Fitting a minibinder to L-threonylcarbamoyladenylate synthase

An isoleucine sits on a strand of bacterial L-threonylcarbamoyladenylate synthase, offering a greasy side chain among charged and polar neighbors. Our starting design, a 91-residue minibinder, lays its third helix across this spot, while its second helix and its tail touch other parts of the target. Every structure and binding effect here is computed, and none has been measured.

Target sequence: MILSAVKVLRQGGVVAHPTDTCYGLAVDIFNKAALERLYELKGMSQEKPVSILVRSLKEAKEYGEFSKIALDLAARYWPGSLTLVVPRTEKAPVFLNSKQDTIGIRVIVEDWTKNLLEAFGSPLSTTSANKHGQASPYSVAEILVQPDFLIDGGNLDPKNQPSTIVEVIGAQKRILRQGNIVV

Starting binder: DKKEKRAEYKRLNKIFLEKAKKVAKDGKVSAEESEELYDISKKITGVLREMGASLKARRKALESNRAIIDELAKISSSSSSSSHHHHDHYD

Predicted complex (target, then binder):
Amino acid sequence: MILSAVKVLRQGGVVAHPTDTCYGLAVDIFNKAALERLYELKGMSQEKPVSILVRSLKEAKEYGEFSKIALDLAARYWPGSLTLVVPRTEKAPVFLNSKQDTIGIRVIVEDWTKNLLEAFGSPLSTTSANKHGQASPYSVAEILVQPDFLIDGGNLDPKNQPSTIVEVIGAQKRILRQGNIVV
Amino acid sequence: DKKEKRAEYKRLNKIFLEKAKKVAKDGKVSAEESEELYDISKKITGVLREMGASLKARRKALESNRAIIDELAKISSSSSSSSHHHHDHYD
Repeated sequence: MILSAVKVLRQGGVVAHPTDTCYGLAVDIFNKAALERLYELKGMSQEKPVSILVRSLKEAKEYGEFSKIALDLAARYWPGSLTLVVPRTEKAPVFLNSKQDTIGIRVIVEDWTKNLLEAFGSPLSTTSANKHGQASPYSVAEILVQPDFLIDGGNLDPKNQPSTIVEVIGAQKRILRQGNIVV
Repeated sequence: DKKEKRAEYKRLNKIFLEKAKKVAKDGKVSAEESEELYDISKKITGVLREMGASLKARRKALESNRAIIDELAKISSSSSSSSHHHHDHYD
């Protein structure tokens, strides 16, 4: 299942995958056409950002500028349900979140997606596996969009909150979304 | 064109600073005023991006404007602590 998902990702396909929140959609962040397909699948404006999933804080620092506050939050809560929105680096492709000078980054704890990231060997974009504006899916049956491949992680807990999103720019910290993690 | 984008950059910076000065004079920042300042900051970095400013330059502008907003929040010690009014742009 993981190797087939990796093959689909390398071909520019969209993979639905379980997370510790809801089901998400992942593509290779270095594939412009794959990102465009993701936005089409979601019915989402190019002005809306997506987050990226990385394997470690070391990898996160390649794509985002981490101040002392951001490093402290990552050390405390990663792997976990915390998304840090930080200034982007030049390693983030210009077509990824092209209307943003920041980037949302997360080191995820869920096993299927962790294994997918390790086998793929590069960051993945992520967003909920739904049409923009619709309810988040917690089971395969609730995934109404059509990915190119689906990793069936079973039924997720419908009480799962979305990740907490914290914007950290220099010494400034701002909570953009409150999930389970309180910072 | 480049001349029009530079004029827009100057206009947005003027608006940002005027609003920041008004908030500082009043000694209080509302949730609405805070969100307006964040929005203008985003527009400033957007115009810099359209002008071809380097990522380093855009980051410095972003950090500078966010530092001003943060300082205003500190001056407004009795500020509406419910200023966690945020718009989640992430799915």

Each candidate is made from the working design, the best so far, and compared with it.

The first candidate combines E35W, H89E and Y90E, and predicted binding is much weaker. The new tryptophan in the second helix spreads over the target from Glu167 to Arg174, but the pose shifts and neither new glutamate in the tail finds a steady partner. Binder Tyr90 had rested against the target's Pro49, Val50, Val85 and Ile165, a hydrophobic patch poorly suited to a carboxylate. That loss is a plausible cause, though it is not tested alone.

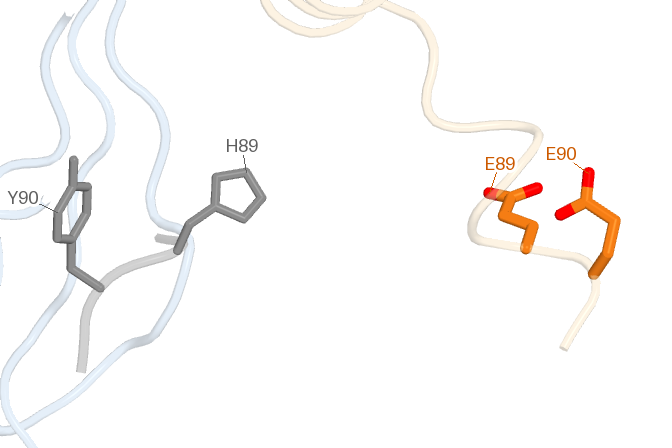
Y90E and H89E, with the old binder laid onto the new pose, old side chains gray and new ones orange; target residues, blue in these close-ups, are too distant to appear. In every panel, a dashed line is a polar contact in that particular model; only those that persist from model to model count as bonds in the text.

With D1N, S34A and K42P, predicted affinity drops sharply, and no reliable complex emerges. Binder Asp1 and Ser34 had no steady contacts, and binder Lys42 only grazed the target's Lys99 and Gln100. Proline at 42 may disrupt the second helix, since it cannot donate a backbone hydrogen bond.

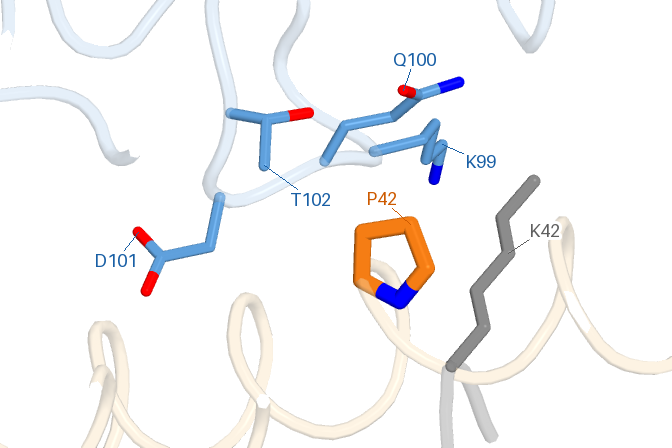
K42P with target Lys99, Gln100, Asp101 and Thr102.

K42P, D70N and D88H together are predicted to be strongly deleterious. Again the binder's placement is uncertain. Besides the proline, this candidate alters Asp70, which lay against target Gln172, and removes the charge that paired the tail's Asp88 with target Arg177.

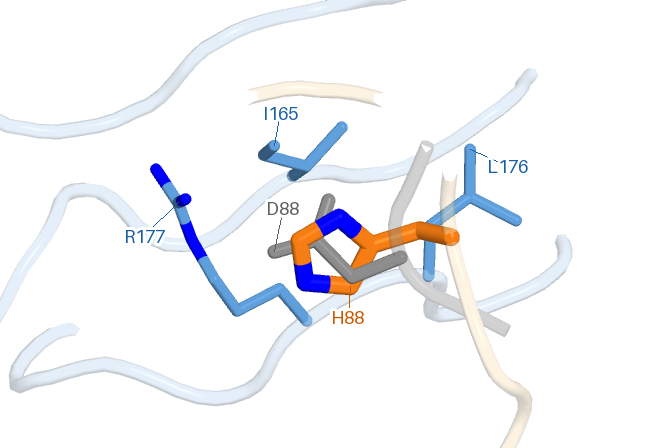
D88H with target Ile165, Leu176 and Arg177.

Next come E63F, H86I and D88Y, and predicted affinity is far lower. Binder position 63 moves from target Ile169 to Gly170, while position 86 lets go of target Leu176. The tyrosine at 88 reaches the target's Arg174 and Leu176 but gives up the salt bridge to Arg177. The larger hydrophobic groups apparently do not repay what is lost.

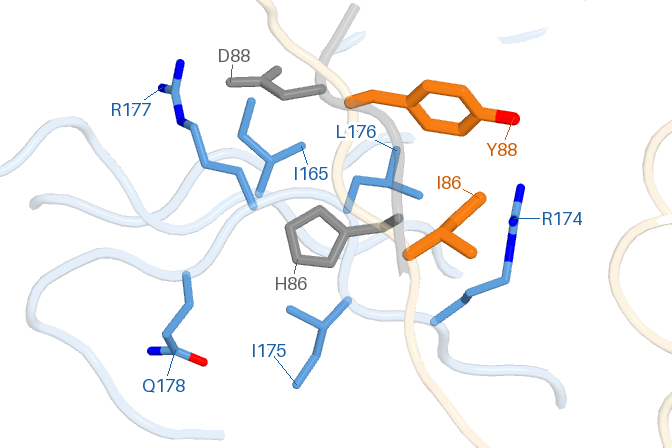
D88Y and H86I with target Ile165 and Arg174 through Gln178.

K42A alone is expected to make a much weaker binder. A faint contact with the target's Lys99 and Gln100 disappears, and binder Arg66 comes off target Ile169. Alanine suits helices, and these small differences do not explain so large an effect.

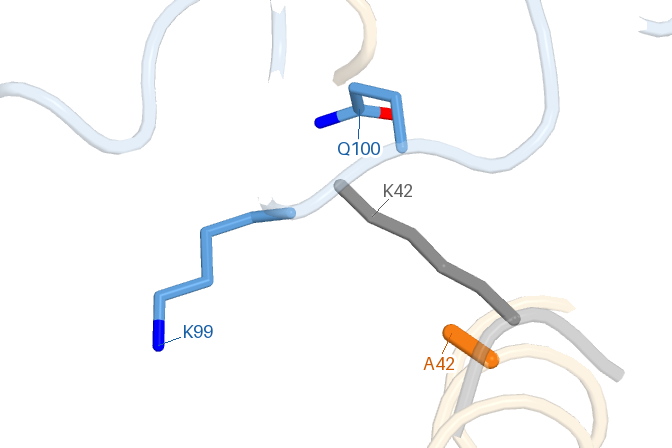
K42A with target Lys99 and Gln100.

For D70G, predicted binding is stronger. This third-helix position now only brushes target Gln172. Binder Tyr38 also loses its hydrogen bond to that glutamine, and binder Asp88 its salt bridge to target Arg177, so the contacts do not account for the gain. Removing the aspartate may let the helix settle more comfortably. D70G enters the working design.

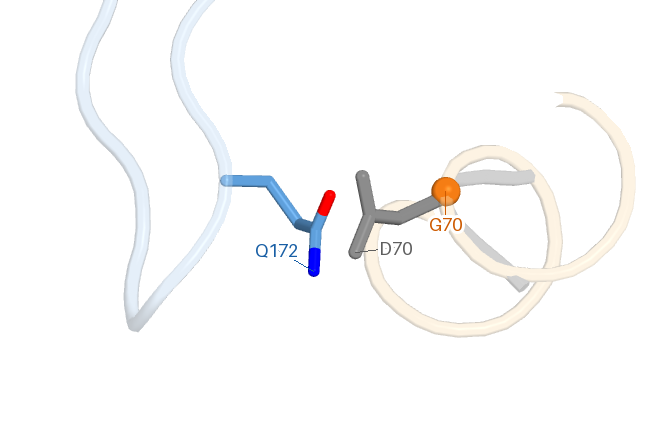
D70G with target Gln172.

L55N, R58K and E63K, all in the third helix, lower predicted affinity greatly. No dependable pose remains. Binder Leu55 had covered the target loop of Arg88, Thr89 and Glu90, binder Arg58 had paired with target Asp101, and binder Glu63 had leaned on target Ile169. Asparagine offers less nonpolar surface than leucine, and lysine lacks arginine's broad hydrogen-bonding head, but the effects cannot be separated.

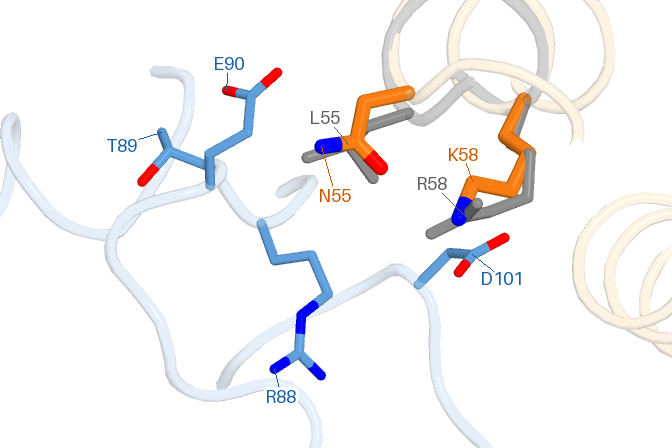
L55N and R58K with target Arg88, Thr89, Glu90 and Asp101, the variant laid onto the earlier pose.

A candidate carrying R49T, H86A and D91F has much weaker predicted binding. Binder Arg49 had reached from the second helix to form a salt bridge with target Asp101 and a hydrogen bond to the backbone of target Lys99. The short threonine keeps neither. As the pose shifts, the terminal residue trades a salt bridge with target Arg177 for a berth by the target's Thr19, Cys22 and Thr126 through Ser128, and binder Tyr90 leaves target Val50 and Ser51.

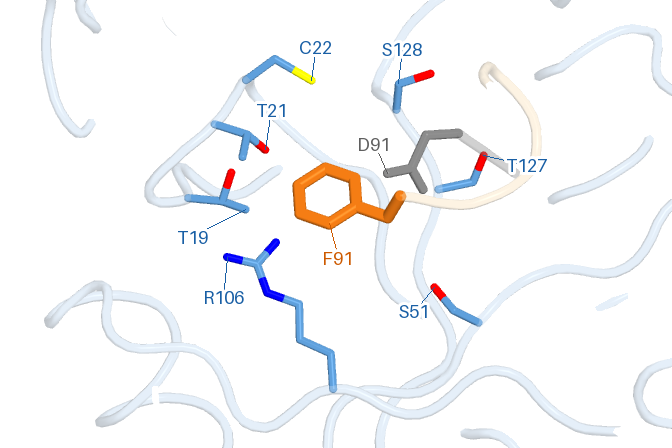
D91F with target residues including Thr19, Cys22, Thr127 and Ser128, the main neighbors drawn.

Y38R is predicted to be highly deleterious. Binder Tyr38, in the second helix, lay against target Arg174. Its replacement still touches that residue but brings positive charge up to positive charge, so repulsion is a likely explanation. Binder contacts with the target's Ile169 and Leu176 also lapse.

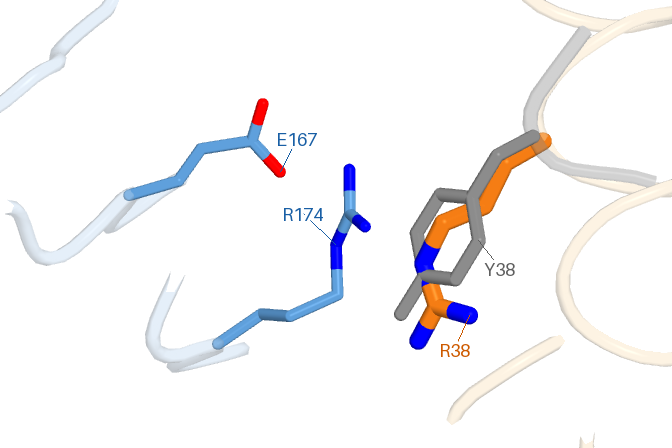
Y38R with target Glu167 and Arg174.

When E35D, Y38F and L55K are combined, predicted affinity decreases steeply. The complex is too uncertain to read new contacts from. Binder positions 35 and 38 had faced target Arg174, and the change at 55 aims a positive charge at the loop carrying target Arg88. Even the modest removal of the tyrosine's hydroxyl cannot be judged in this company.

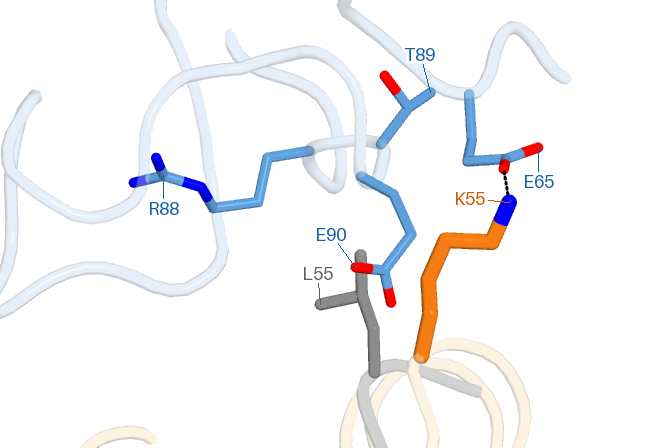
L55K with target Glu65, Arg88, Thr89 and Glu90.

R59V is predicted to be neutral. Binder Arg59, in the third helix, had a salt bridge to target Glu65 and a hydrogen bond to the backbone of target Arg88. Valine retains only the packing against target Pro87, suggesting that those polar links add little overall. The working design keeps its arginine.

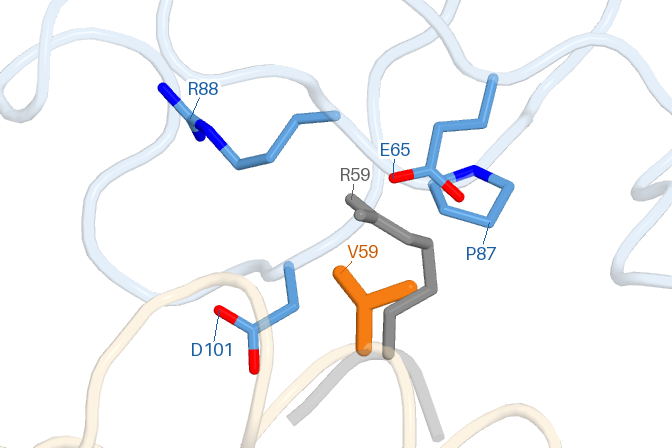
R59V with target Glu65, Pro87, Arg88 and Asp101.

H89G leaves predicted affinity about the same. The tail's histidine had rested on target Lys48, while glycine just skims Lys48 and Pro49. This side chain seems dispensable, but the change is not adopted.

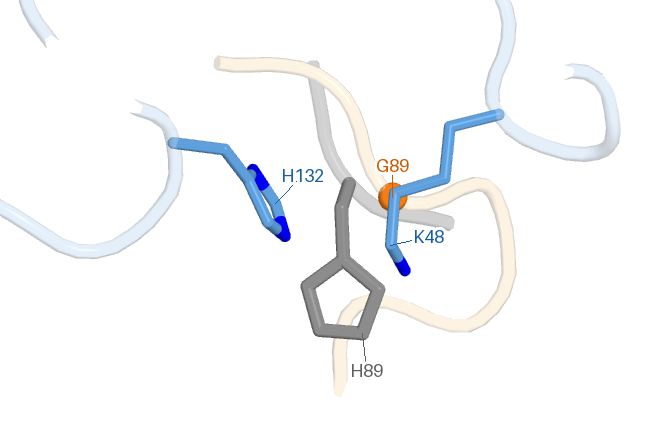
H89G with target Lys48 and His132.

Y38L, R49M and A67P give what is expected to be a far weaker binder. It has no trustworthy pose. The binder loses its aromatic ring beside target Arg174 and one of its charges facing target Asp101, and acquires a proline within the third helix. Any of these could contribute.

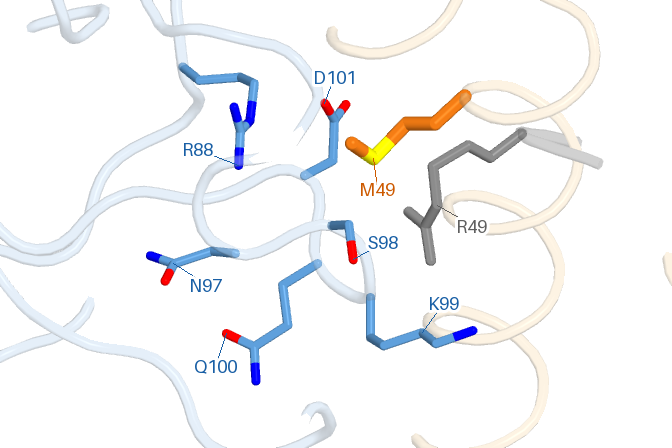
R49M with target Arg88 and Asn97 through Asp101.

With E63L, R66Y and H84P, predicted affinity increases. Leucine at binder position 63 gives target Ile169 a nonpolar partner in place of a glutamate. Binder Arg66 had formed a salt bridge with target Glu167, but sat near the like-charged Arg174. Tyrosine hydrogen-bonds to Glu167 and covers the target's Ile169 and Gln172 without that charge conflict. In the tail, Pro84 meets target Ile175, where histidine had no steady contact. Each could help, and all three join D70G in the working design.

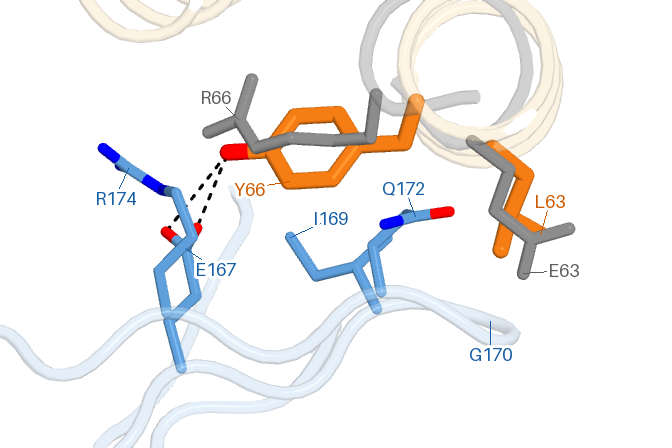
R66Y and E63L with target Glu167, Ile169, Gly170, Gln172 and Arg174.

Predicted binding is essentially unchanged by H86S. By now this tail position has no steady hold on the target with either side chain. Binder His89 slips off target Pro49 and binder Asp91 loses packing against target Lys42, at little apparent cost. The histidine stays.

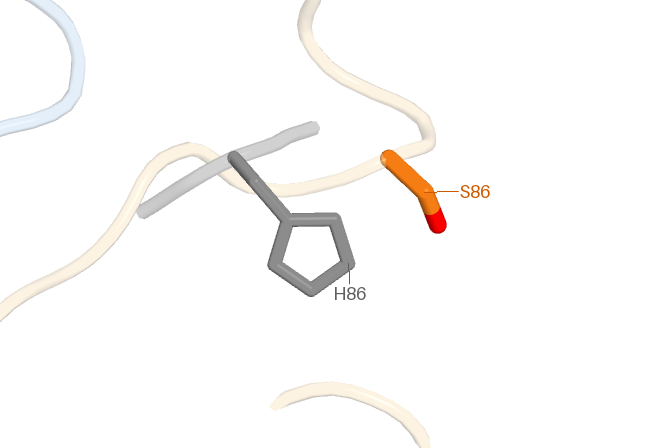
H86S with the old binder laid onto the new pose and no target residue near enough to draw.

Y38H, R49Y and D91F make predicted binding weaker. The binder's new His38 hydrogen-bonds to target Arg174, but its Tyr49 abandons the target's Lys99 and Asp101 and only grazes Val94. The pose shifts, and the terminal phenylalanine again lodges by target Thr126 through Ser128, giving up the aspartate's polar links to target Lys42 and His132.

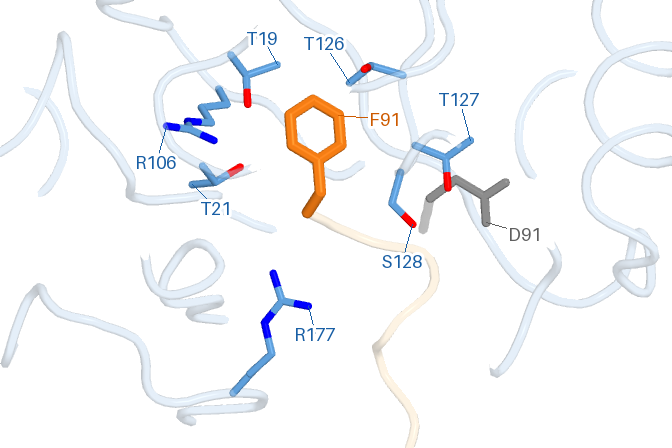
D91F with target residues including Thr19, Thr126, Thr127 and Ser128, the old binder laid onto the new pose.

Predicted affinity is lower with K42F. In the working design, binder Lys42 has no steady target contact, and phenylalanine only brushes the target's Lys99 and Gln100. The tail loses the same packing it shed harmlessly with H86S, so the contacts leave this position's sensitivity unexplained.

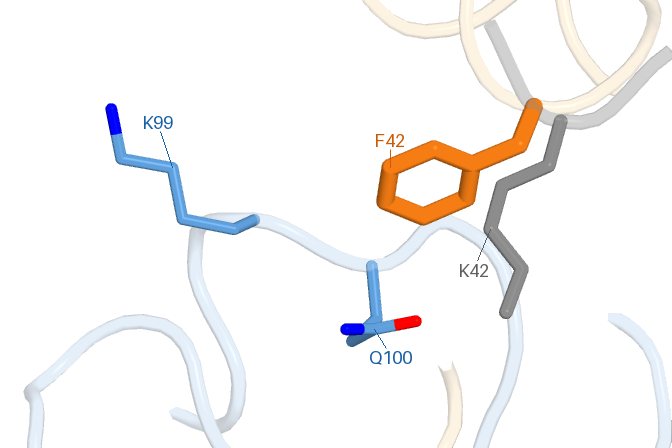
K42F with target Lys99 and Gln100.

The combination of L55Y, R58M and D91V is predicted to be severely deleterious. Binder Tyr55 still meets the target's Arg88 and Glu90, but the uncharged Met58 cannot keep the salt bridge to target Asp101. Valine at the terminus leaves target Lys42 and His132 for Thr126 through Ser128. In the shifted pose, binder Tyr90 comes away from target Pro49 and Val85, which may add to the cost.

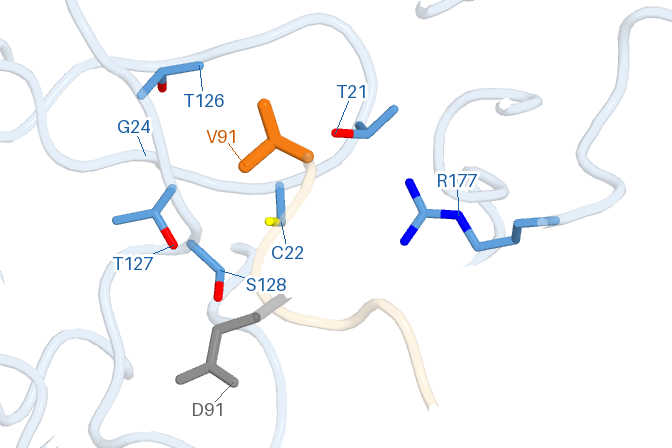
D91V with target residues including Thr126, Thr127, Ser128 and Arg177, the old binder laid onto the new pose.

The best design overall carries E63L, R66Y, D70G and H84P. Its predicted binding is much stronger than that of the starting design, and its interface is modelled with confidence.

Final binder: DKKEKRAEYKRLNKIFLEKAKKVAKDGKVSAEESEELYDISKKITGVLREMGASLKARRKALLSNYAIIGELAKISSSSSSSSPHHHDHYD

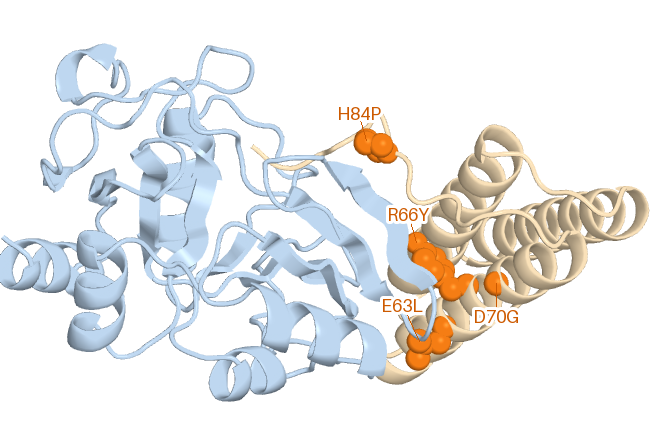
The final complex, with the target pale blue, the binder pale orange and the side chains that differ from the start as orange spheres.

The predictions favor nonpolar cover for target Ile169, supplied by binder Leu62, Leu63 and Tyr66, with the tyrosine also hydrogen-bonding to target Glu167. They prefer glycine to aspartate at binder position 70, tyrosine to arginine at 38 beside target Arg174, and the original lysine at 42. Evidence from combined changes also supports binder Arg49 and Arg58 facing target Asp101, and binder Leu55 on the target's Arg88 loop.

In the tail, the favored arrangement has Pro84 on target Ile175, Tyr90 in the hydrophobic patch around target Val50 and Ile165, and acidic Asp88 and Asp91 toward target Arg177 and Lys42, though none is tested alone. Binder positions 59, 86 and 89 tolerate the smaller residues tried. The predictions argue against positive charge beside target Arg174 and, less directly, against prolines within the helices, loss of the arginines facing target Asp101, or a hydrophobic residue at the tail's tip.